# Antibody Fv variants against a bacterial TusA family sulfurtransferase

Target, a bacterial sulfurtransferase TusA family protein: MDLTNINPEQLLNTCGLTCPMPLLKTKKFLKGMKEGQILEIHGNDPGSKNDIPAWGNKNGNEFLGMSDIDDGVTRYFIKKG

Starting Fv, with each chain numbered sequentially: VH: QVQLQQSGAELVRPGTSVKISCKASGYFSSEDLIGWVKQRPGHGLEWIGDIYMAYGVTNYNEKFKGKATLTADTSSSTAYMQLSSLTSEDSAVYFCATETDFDYYWGQGTTLTVSS VL: DIQMTQSSSSFSVSLGDRTTITCKASEDILFLVAWFQQKPGNAPRLLISGASHLATGVPSRFSGSGSGKDYTLSITSLQTEDVATYYCQQQFSFPDTFGGGTKLEIK

Backbone model:
């Protein structure tokens, strides 16, 4: 995945939340976004590494990728469909 | 806390339209979603659709496309659901609901009776 | 659409007993299930979100659990105010479908 080519419109921080709360917040936040907009999600919950990608292509959305960054934080990118 | 206040009961004739309102008060943001639910005896609860009030983004259950139209007035914090071409199958209690972070608030319900 | 099946439409249980209400999804819903309580003439009330997260103001005798397709709502030390109909709702894939409801009565 090429993070330099992703220009997210919105950032959602779910750090401190545990499965399935990061996914719940992600789903709710995406509902209000316009088609084609990209959401960047941050989380430090290991379970979300399975959950967010598994859900990210649902409802016409497109999961673009994920990457780990410092302090156990993972970034996820979803395009609103 | 959020409170949702719905418009009153409606008795209408088949083939007409009705518009039900849902006014939010308390710690409600115009950026929150208002959902709509239909409840008939013997049919349980059905999600009709929802609206993101600030930008008017709507999502409709396919079953209700063409039947329900969701709109919002952010200045009055009020969501509306219009039901068109009414039949007896539309007789039900209709609820609005809002989902904030990890809480969920419901309006008191609006009874619609479609009678010939 | 995802189907949500509540296998029992009603139970009768004794005051003070433990009871469970089950809900089965037609596919894996990744814990994205809510439980609602509804008393006659009233709107539903949220009890549980995210399969196990107790909503604000809900008594601790309510709890939720499950994974995959299978989810449960548990009520310990049943009280008279717990007489109601209970619905599960999946929130994984739009439209957010409900189970058929389980009516809880006191013997």
């Amino acid at each position: 995945m090429d993070l330099t080519n992703i220009n997210p419109e919105q950032l959602l921080n779910t750090c401190g939340l545990t499965c399935p709360m990061p996914l719940l917040k992600t789903k709710k936040f995406l509902k209000g976004m316009k088609e084609g907009q990209i959401l960047e999600i941050h989380g430090n919950d290991p379970g979300s590494k399975n959950d967010i990608p598994a859900w990210g292509n649902k409802n016409g959305n497109e999961f673009l990728g994920m990457s780990d960054i410092d302090d156990g934080v993972t970034r996820y990118f979803i395009k609103k469909g | 806390q959020v409170q949702l206040q719905q418009s009153g009961a409606e008795l209408v004739r088949p083939g007409t339209s009705v518009k039900i309102s849902c006014k939010a008060s308390g710690y409600f943001s115009s950026e929150d979603l208002i959902g709509w639910v239909k409840q008939r005896p013997g049919h349980g609860l059905e999600w009709i659709g929802d609206i993101y009030m600030a930008y008017g983004v709507t999502n409709y259950n396919e079953k209700f496309k063409g039947k329900a139209t969701l709109t919002a007035d952010t200045s009055s914090s009020t969501a509306y659901m219009q039901l068109s071409s009414l039949t007896s199958e539309d007789s039900a209690v209709y609820f609005c609901a809002t989902e904030t972070d990890f809480d969920y608030y419901w309006g008191q319900g609006t009874t619609l009776t479609v009678s010939s | 659409d995802i189907q949500m099946t509540q296998s029992s439409s009603s139970f009768s249980v004794s005051l003070g007993d433990r009871t469970t209400i089950t809900c089965k999804a037609s596919e894996d819903i990744l814990f994205l299930v809510a439980w609602f309580q509804q008393k006659p003439g009233n709107a539903p009330r949220l009890l549980i979100s995210g399969a196990s997260h107790l909503a604000t103001g809900v008594p601790s005798r309510f709890s939720g659990s499950g994974s995959g397709k299978d989810y449960t709502l548990s009520i310990t030390s049943l009280q008279t105010e717990d007489v109601a109909t209970y619905y599960c709702q999946q929130q994984f894939s739009f439209p957010d479908t409900f189970g058929g409801g389980t009516k809880l009565e006191i013997k």

All structures and binding outcomes described here are computed, and none comes from a laboratory assay.

## 1. Heavy-chain Y55N

Heavy-chain Y55N is predicted to improve binding and becomes the current lead. In CDR-H2, Tyr55 makes no persistent contact, whereas Asn55 hydrogen-bonds to the backbone of target Gly32. A short amide plausibly suits this helix end, where backbone groups tend to be exposed.

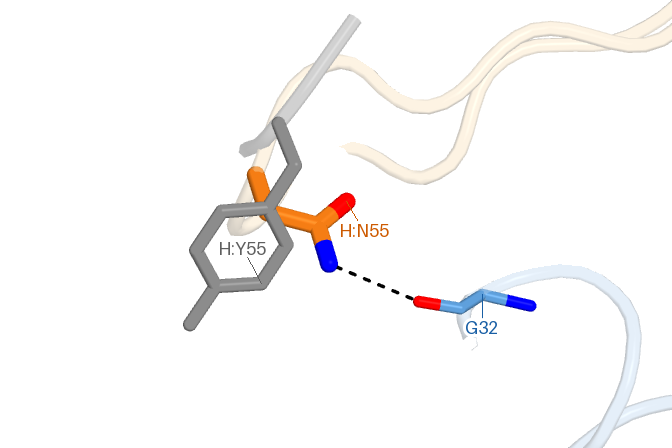
Heavy-chain Y55N beside target Gly32, with the old side chain in gray, the new one in orange and the target in blue. Only one of the repeated predictions is pictured each time, with dashes for its possible hydrogen bonds; some don't hold up in repeat predictions, and the text doesn't count them.

## 2. Light-chain L32M + D96A

With light-chain L32M + D96A, predicted binding is unchanged, and the lead is retained. Leu32 in CDR-L1 rests against target Pro20, Leu23 and Leu24; Met32 keeps the leucines but exchanges Pro20 for Lys27. In CDR-L3, Ala96 forfeits the salt bridges from Asp96 to target Lys27 and Lys31. Either both substitutions are tolerated or their effects cancel.

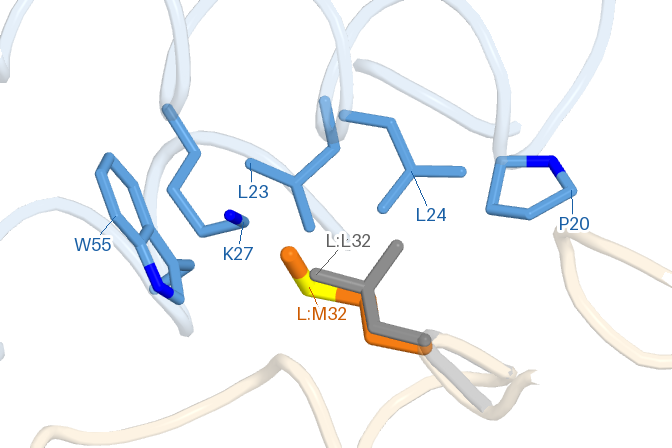
Light-chain L32M with target Pro20, Leu23, Leu24, Lys27 and Trp55.

## 3. Light-chain L32W + F94I

Light-chain L32W + F94I ranks lower than the current lead and is dropped. Trp32 keeps target Leu23 and Leu24 and reaches Lys27 and Trp55, but leaves Pro20. Neighboring light-chain Phe31 also loses target Cys19 and Pro20. Ile94 preserves a backbone hydrogen bond to target Asn59 and adds packing there. The bulky indole may displace CDR-L1, although neither substitution is tested alone.

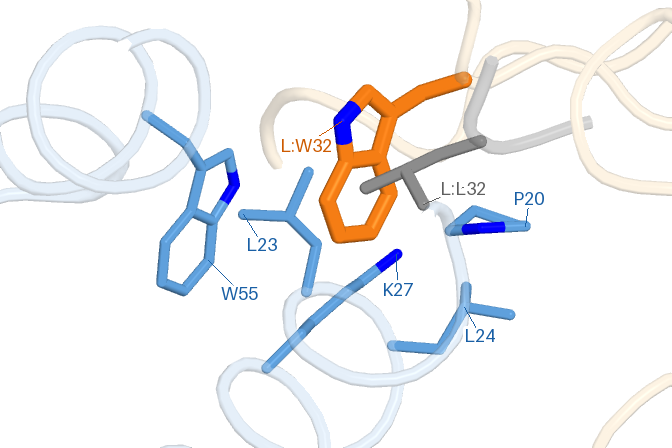
Light-chain L32W with target Pro20, Leu23, Leu24, Lys27 and Trp55.

## 4. Heavy-chain V57W + light-chain F31L

Heavy-chain V57W + light-chain F31L is predicted to be neutral and is not adopted. Trp57 extends the CDR-H2 contact from target Gly32 to Met33 and Lys34. The smaller Leu31 holds target Pro20 but releases Cys19, and light-chain Asp96 loses its salt bridge to target Lys31. These gains and losses may offset one another.

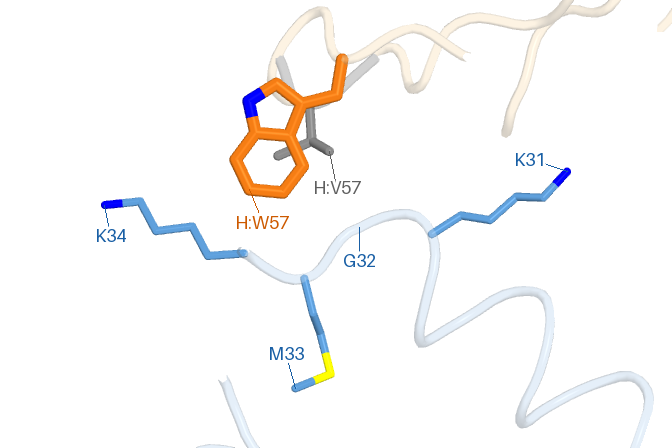
Heavy-chain V57W with target Lys31, Gly32, Met33 and Lys34.

## 5. Heavy-chain E31M + F102N

Heavy-chain E31M + F102N scores level with the current lead, which stays in place. Met31 in CDR-H1 meets target Phe29, whereas Glu31 has no lasting partner. In CDR-H3, Asn102 gives up the packing of Phe102 against target Leu17, Met21 and Lys25. The methionine contact, or a new hydrogen bond from heavy-chain Tyr52 to the target Lys28 backbone, may compensate.

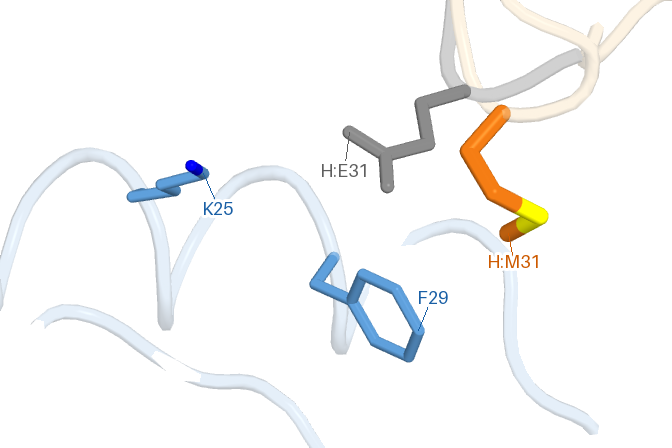
Heavy-chain E31M with target Lys25 and Phe29.

## 6. Light-chain L32I

Light-chain L32I is predicted to impair binding and is set aside. Ile32 touches the same target residues as Leu32, namely Pro20, Leu23 and Leu24, while light-chain Gln91 loses contact with target Leu24. The contacts explain little here, but branching next to the backbone may fit this nonpolar patch less well.

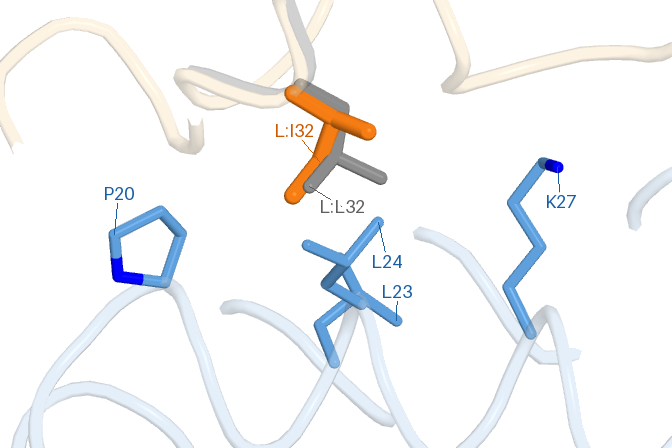
Light-chain L32I with target Pro20, Leu23, Leu24 and Lys27.

## 7. Heavy-chain N55G + F102I

For heavy-chain N55G + F102I, predicted binding is reduced, so the lead stands. Gly55 lacks the side chain that bonds to target Gly32. Ile102 retains target Met21 but not Leu17 or Lys25. Either loss could contribute, though variant 5 shows that Phe102 can be replaced without a net penalty in another combination.

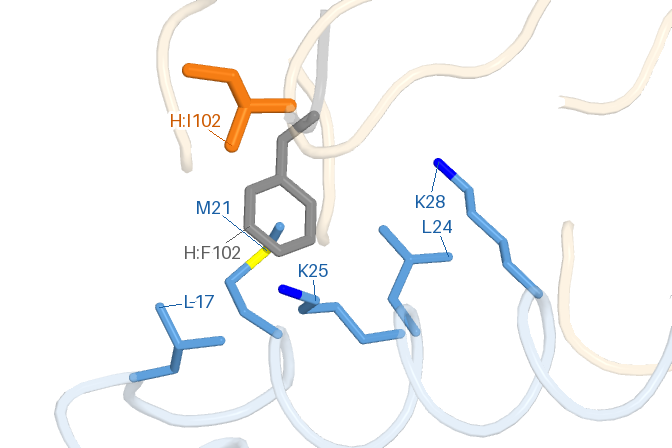
Heavy-chain F102I with target Leu17, Met21, Leu24, Lys25 and Lys28.

## 8. Heavy-chain V57I + light-chain D96E

Heavy-chain V57I + light-chain D96E scores above the current lead and replaces it. Ile57 shifts the valine's contact from target Gly32 to Met33 and Lys34. Glu96 maintains the salt bridges to target Lys27 and Lys31. Each side chain gains a carbon without changing character, and the extra reach of either may improve the fit.

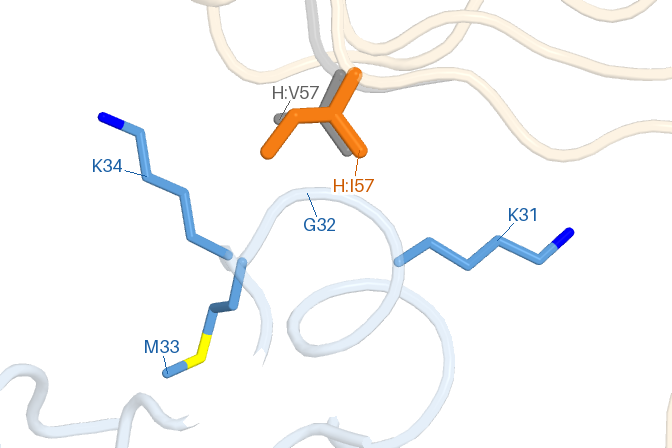
Heavy-chain V57I with target Lys31, Gly32, Met33 and Lys34.

## 9. Heavy-chain N59F + light-chain S93R

Heavy-chain N59F + light-chain S93R is predicted to be deleterious and is discarded. Asn59 in CDR-H2 only grazes target Lys31, whereas Phe59 lies against Lys31 and Lys80. Arg93, like the serine, remains marginal to target Lys58 and Asn59. Light-chain Glu27 loses its salt bridge to target Lys58, possibly because of the added positive charge nearby.

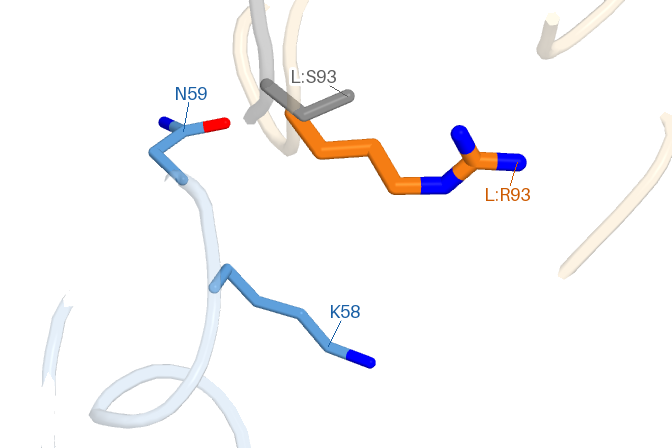
Light-chain S93R with target Lys58 and Asn59.

## 10. Heavy-chain Y104I + light-chain F94T

Heavy-chain Y104I + light-chain F94T ranks higher, and both substitutions are carried forward. Phe94 only brushes target Lys31 and Asn59 in the preceding lead, while Thr94 forms a backbone hydrogen bond to that asparagine. Heavy-chain Asn59 now contacts target Lys31 and bonds to its backbone, perhaps using room freed by the ring. Neither Tyr104 nor Ile104 in CDR-H3 engages the target consistently, so any effect there is probably indirect.

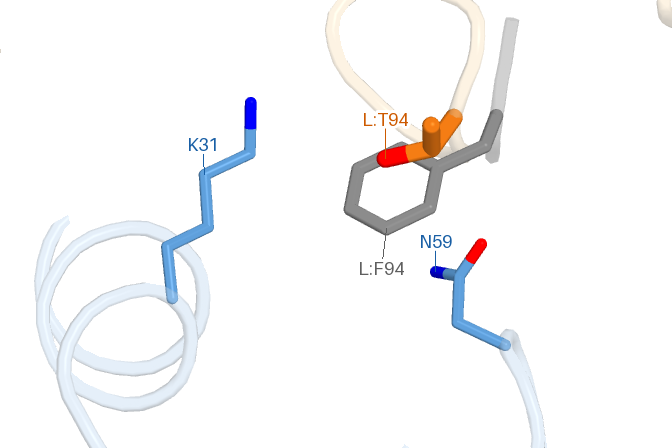
Light-chain F94T with target Lys31 and Asn59.

## 11. Light-chain L32R

Light-chain L32R scores far below the current lead and is rejected. Arg32 keeps target Leu23 but loses Pro20 and Leu24, and adjacent light-chain Leu30 and Phe31 lose target Leu23 and Cys19, respectively. A charged group is probably costly to bury in this nonpolar patch, particularly near target Lys27.

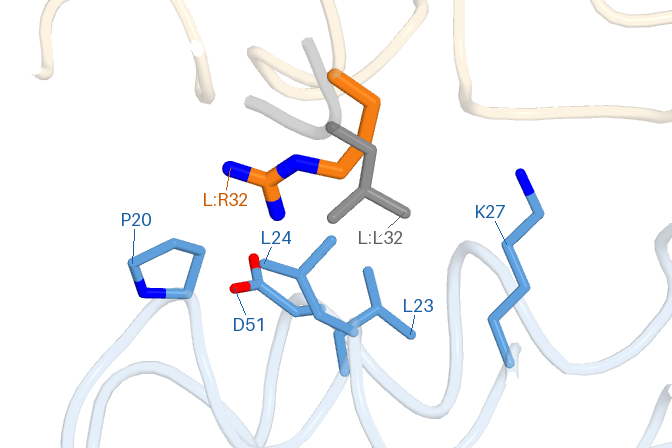
Light-chain L32R with target Pro20, Leu23, Leu24, Lys27 and Asp51.

## 12. Heavy-chain Y52K + light-chain F31N

With heavy-chain Y52K + light-chain F31N, predicted binding is improved, and this variant becomes the lead. Lys52 in CDR-H2 touches target Gly32 as the tyrosine does, and Asn31 keeps target Pro20 while releasing Cys19. The gains lie elsewhere: heavy-chain Glu99 forms a salt bridge with target Lys28, heavy-chain Phe102 meets target Lys25, and light-chain Gln91 regains target Leu24. Removing one or both rings may let the CDR3 loops settle against the helix.

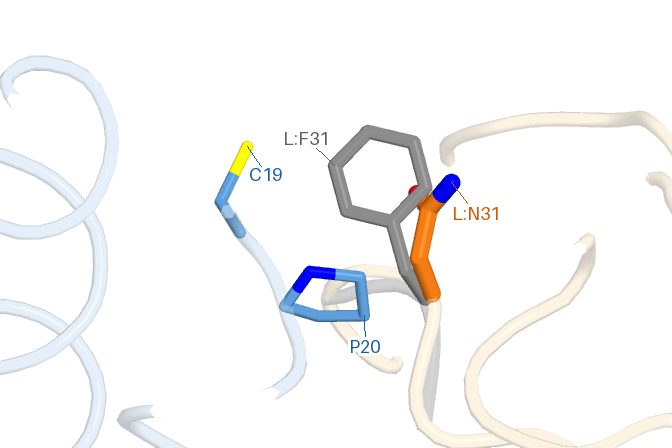
Light-chain F31N with target Cys19 and Pro20.

## 13. Heavy-chain F28Y + E99D

Heavy-chain F28Y + E99D leaves predicted binding unchanged and is not carried forward. Neither aromatic residue at CDR-H1 position 28 makes sustained contact with the target. In CDR-H3, Asp99 reproduces the packing and salt bridge of Glu99 with target Lys28, suggesting that this flexible lysine accepts either acid.

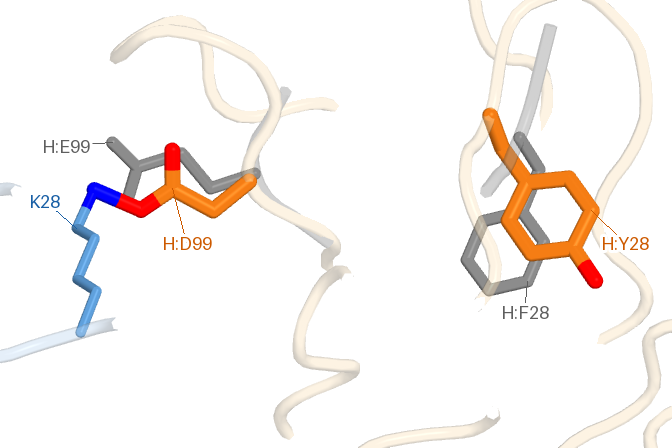
Heavy-chain E99D and F28Y with target Lys28.

## 14. Heavy-chain E99R + light-chain F92L

Heavy-chain E99R + light-chain F92L ranks lower, leaving the lead as it is. Arg99 contacts target Leu24 and Lys28 and makes a backbone hydrogen bond with the latter, but the salt bridge is gone. Heavy-chain Phe102 loses target Leu24 and Lys25. Leu92 preserves the phenylalanine's contacts with target Trp55 and Lys58. Charge reversal is the likelier cause, despite new salt bridges from other heavy-chain acids, but the smaller leucine may also contribute.

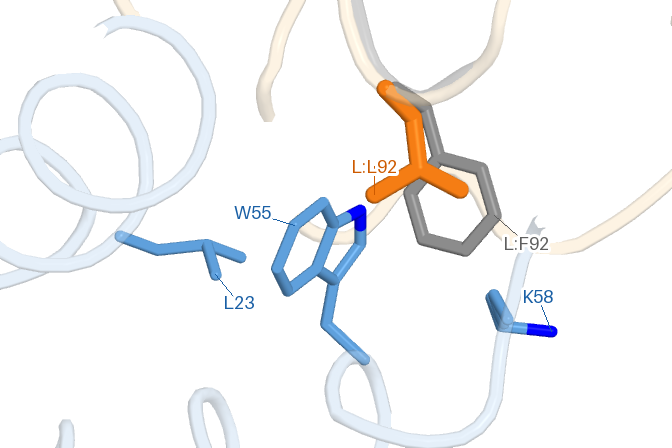
Light-chain F92L with target Leu23, Trp55 and Lys58.

## 15. Heavy-chain N55T + light-chain L30K

Heavy-chain N55T + light-chain L30K is predicted to impair binding and is not kept. Thr55 only skims target Gly32, losing the asparagine's hydrogen bond. Lys30 in CDR-L1 retains the leucine's contact with target Leu23 and adds a salt bridge to Asp51. Heavy-chain Glu99 switches from target Lys28 to Lys31. The new charge pair apparently fails to offset the other changes.

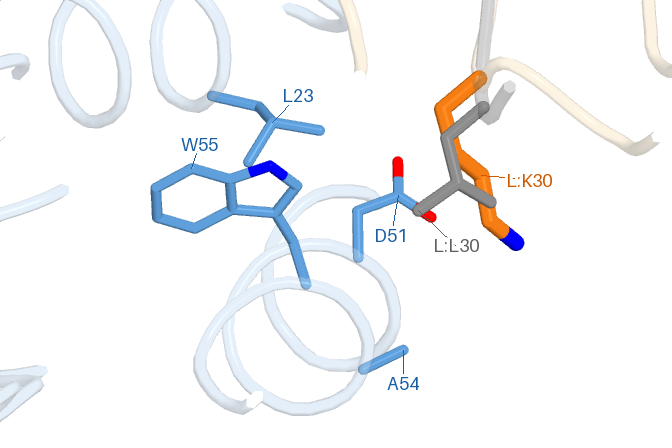
Light-chain L30K with target Leu23, Asp51, Ala54 and Trp55.

## Final design and target preferences

Variant 12 is the best design overall, ranking far higher than the start with a confidently predicted interface. It carries heavy-chain Y52K + Y55N + V57I + Y104I and light-chain F31N + F94T + D96E.

Final sequence: VH: QVQLQQSGAELVRPGTSVKISCKASGYFSSEDLIGWVKQRPGHGLEWIGDIKMANGITNYNEKFKGKATLTADTSSSTAYMQLSSLTSEDSAVYFCATETDFDIYWGQGTTLTVSS VL: DIQMTQSSSSFSVSLGDRTTITCKASEDILNLVAWFQQKPGNAPRLLISGASHLATGVPSRFSGSGSGKDYTLSITSLQTEDVATYYCQQQFSTPETFGGGTKLEIK

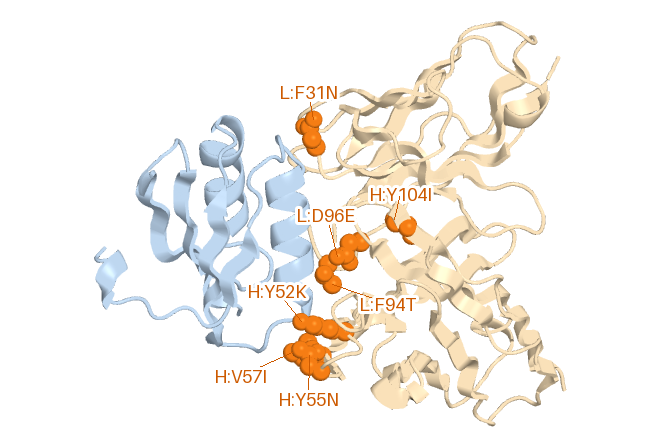
The final complex, with the target in pale blue, the binder in pale orange and substituted side chains as orange spheres.

The predictions favor nonpolar cover for the target patch around Pro20, Met21, Leu23 and Leu24. Light-chain position 32 gives the clearest evidence: leucine suits it, and methionine may be tolerated. Heavy-chain Phe102 covers the adjoining surface, and light-chain Phe92 lies against target Trp55 and Lys58, though neither is shown to be essential.

The target's helical lysines are matched by acids, with heavy-chain Glu99 or Asp99 facing Lys28, heavy-chain Asp50 facing Lys31, and light-chain Glu96 facing Lys27 and Lys31. At the helix end, the predictions favor heavy-chain Asn55 for bonding to the target backbone, supported by heavy-chain Asn59 and Ile57. Small polar residues at light-chain positions 31 and 94 accompany gains, although only in paired substitutions.

The clearest choices to avoid are isoleucine and especially arginine at light-chain position 32. Paired variants also argue, less firmly, against tryptophan there, against losing heavy-chain Asn55, and against arginine facing the target's lysines at heavy-chain position 99 or light-chain position 93.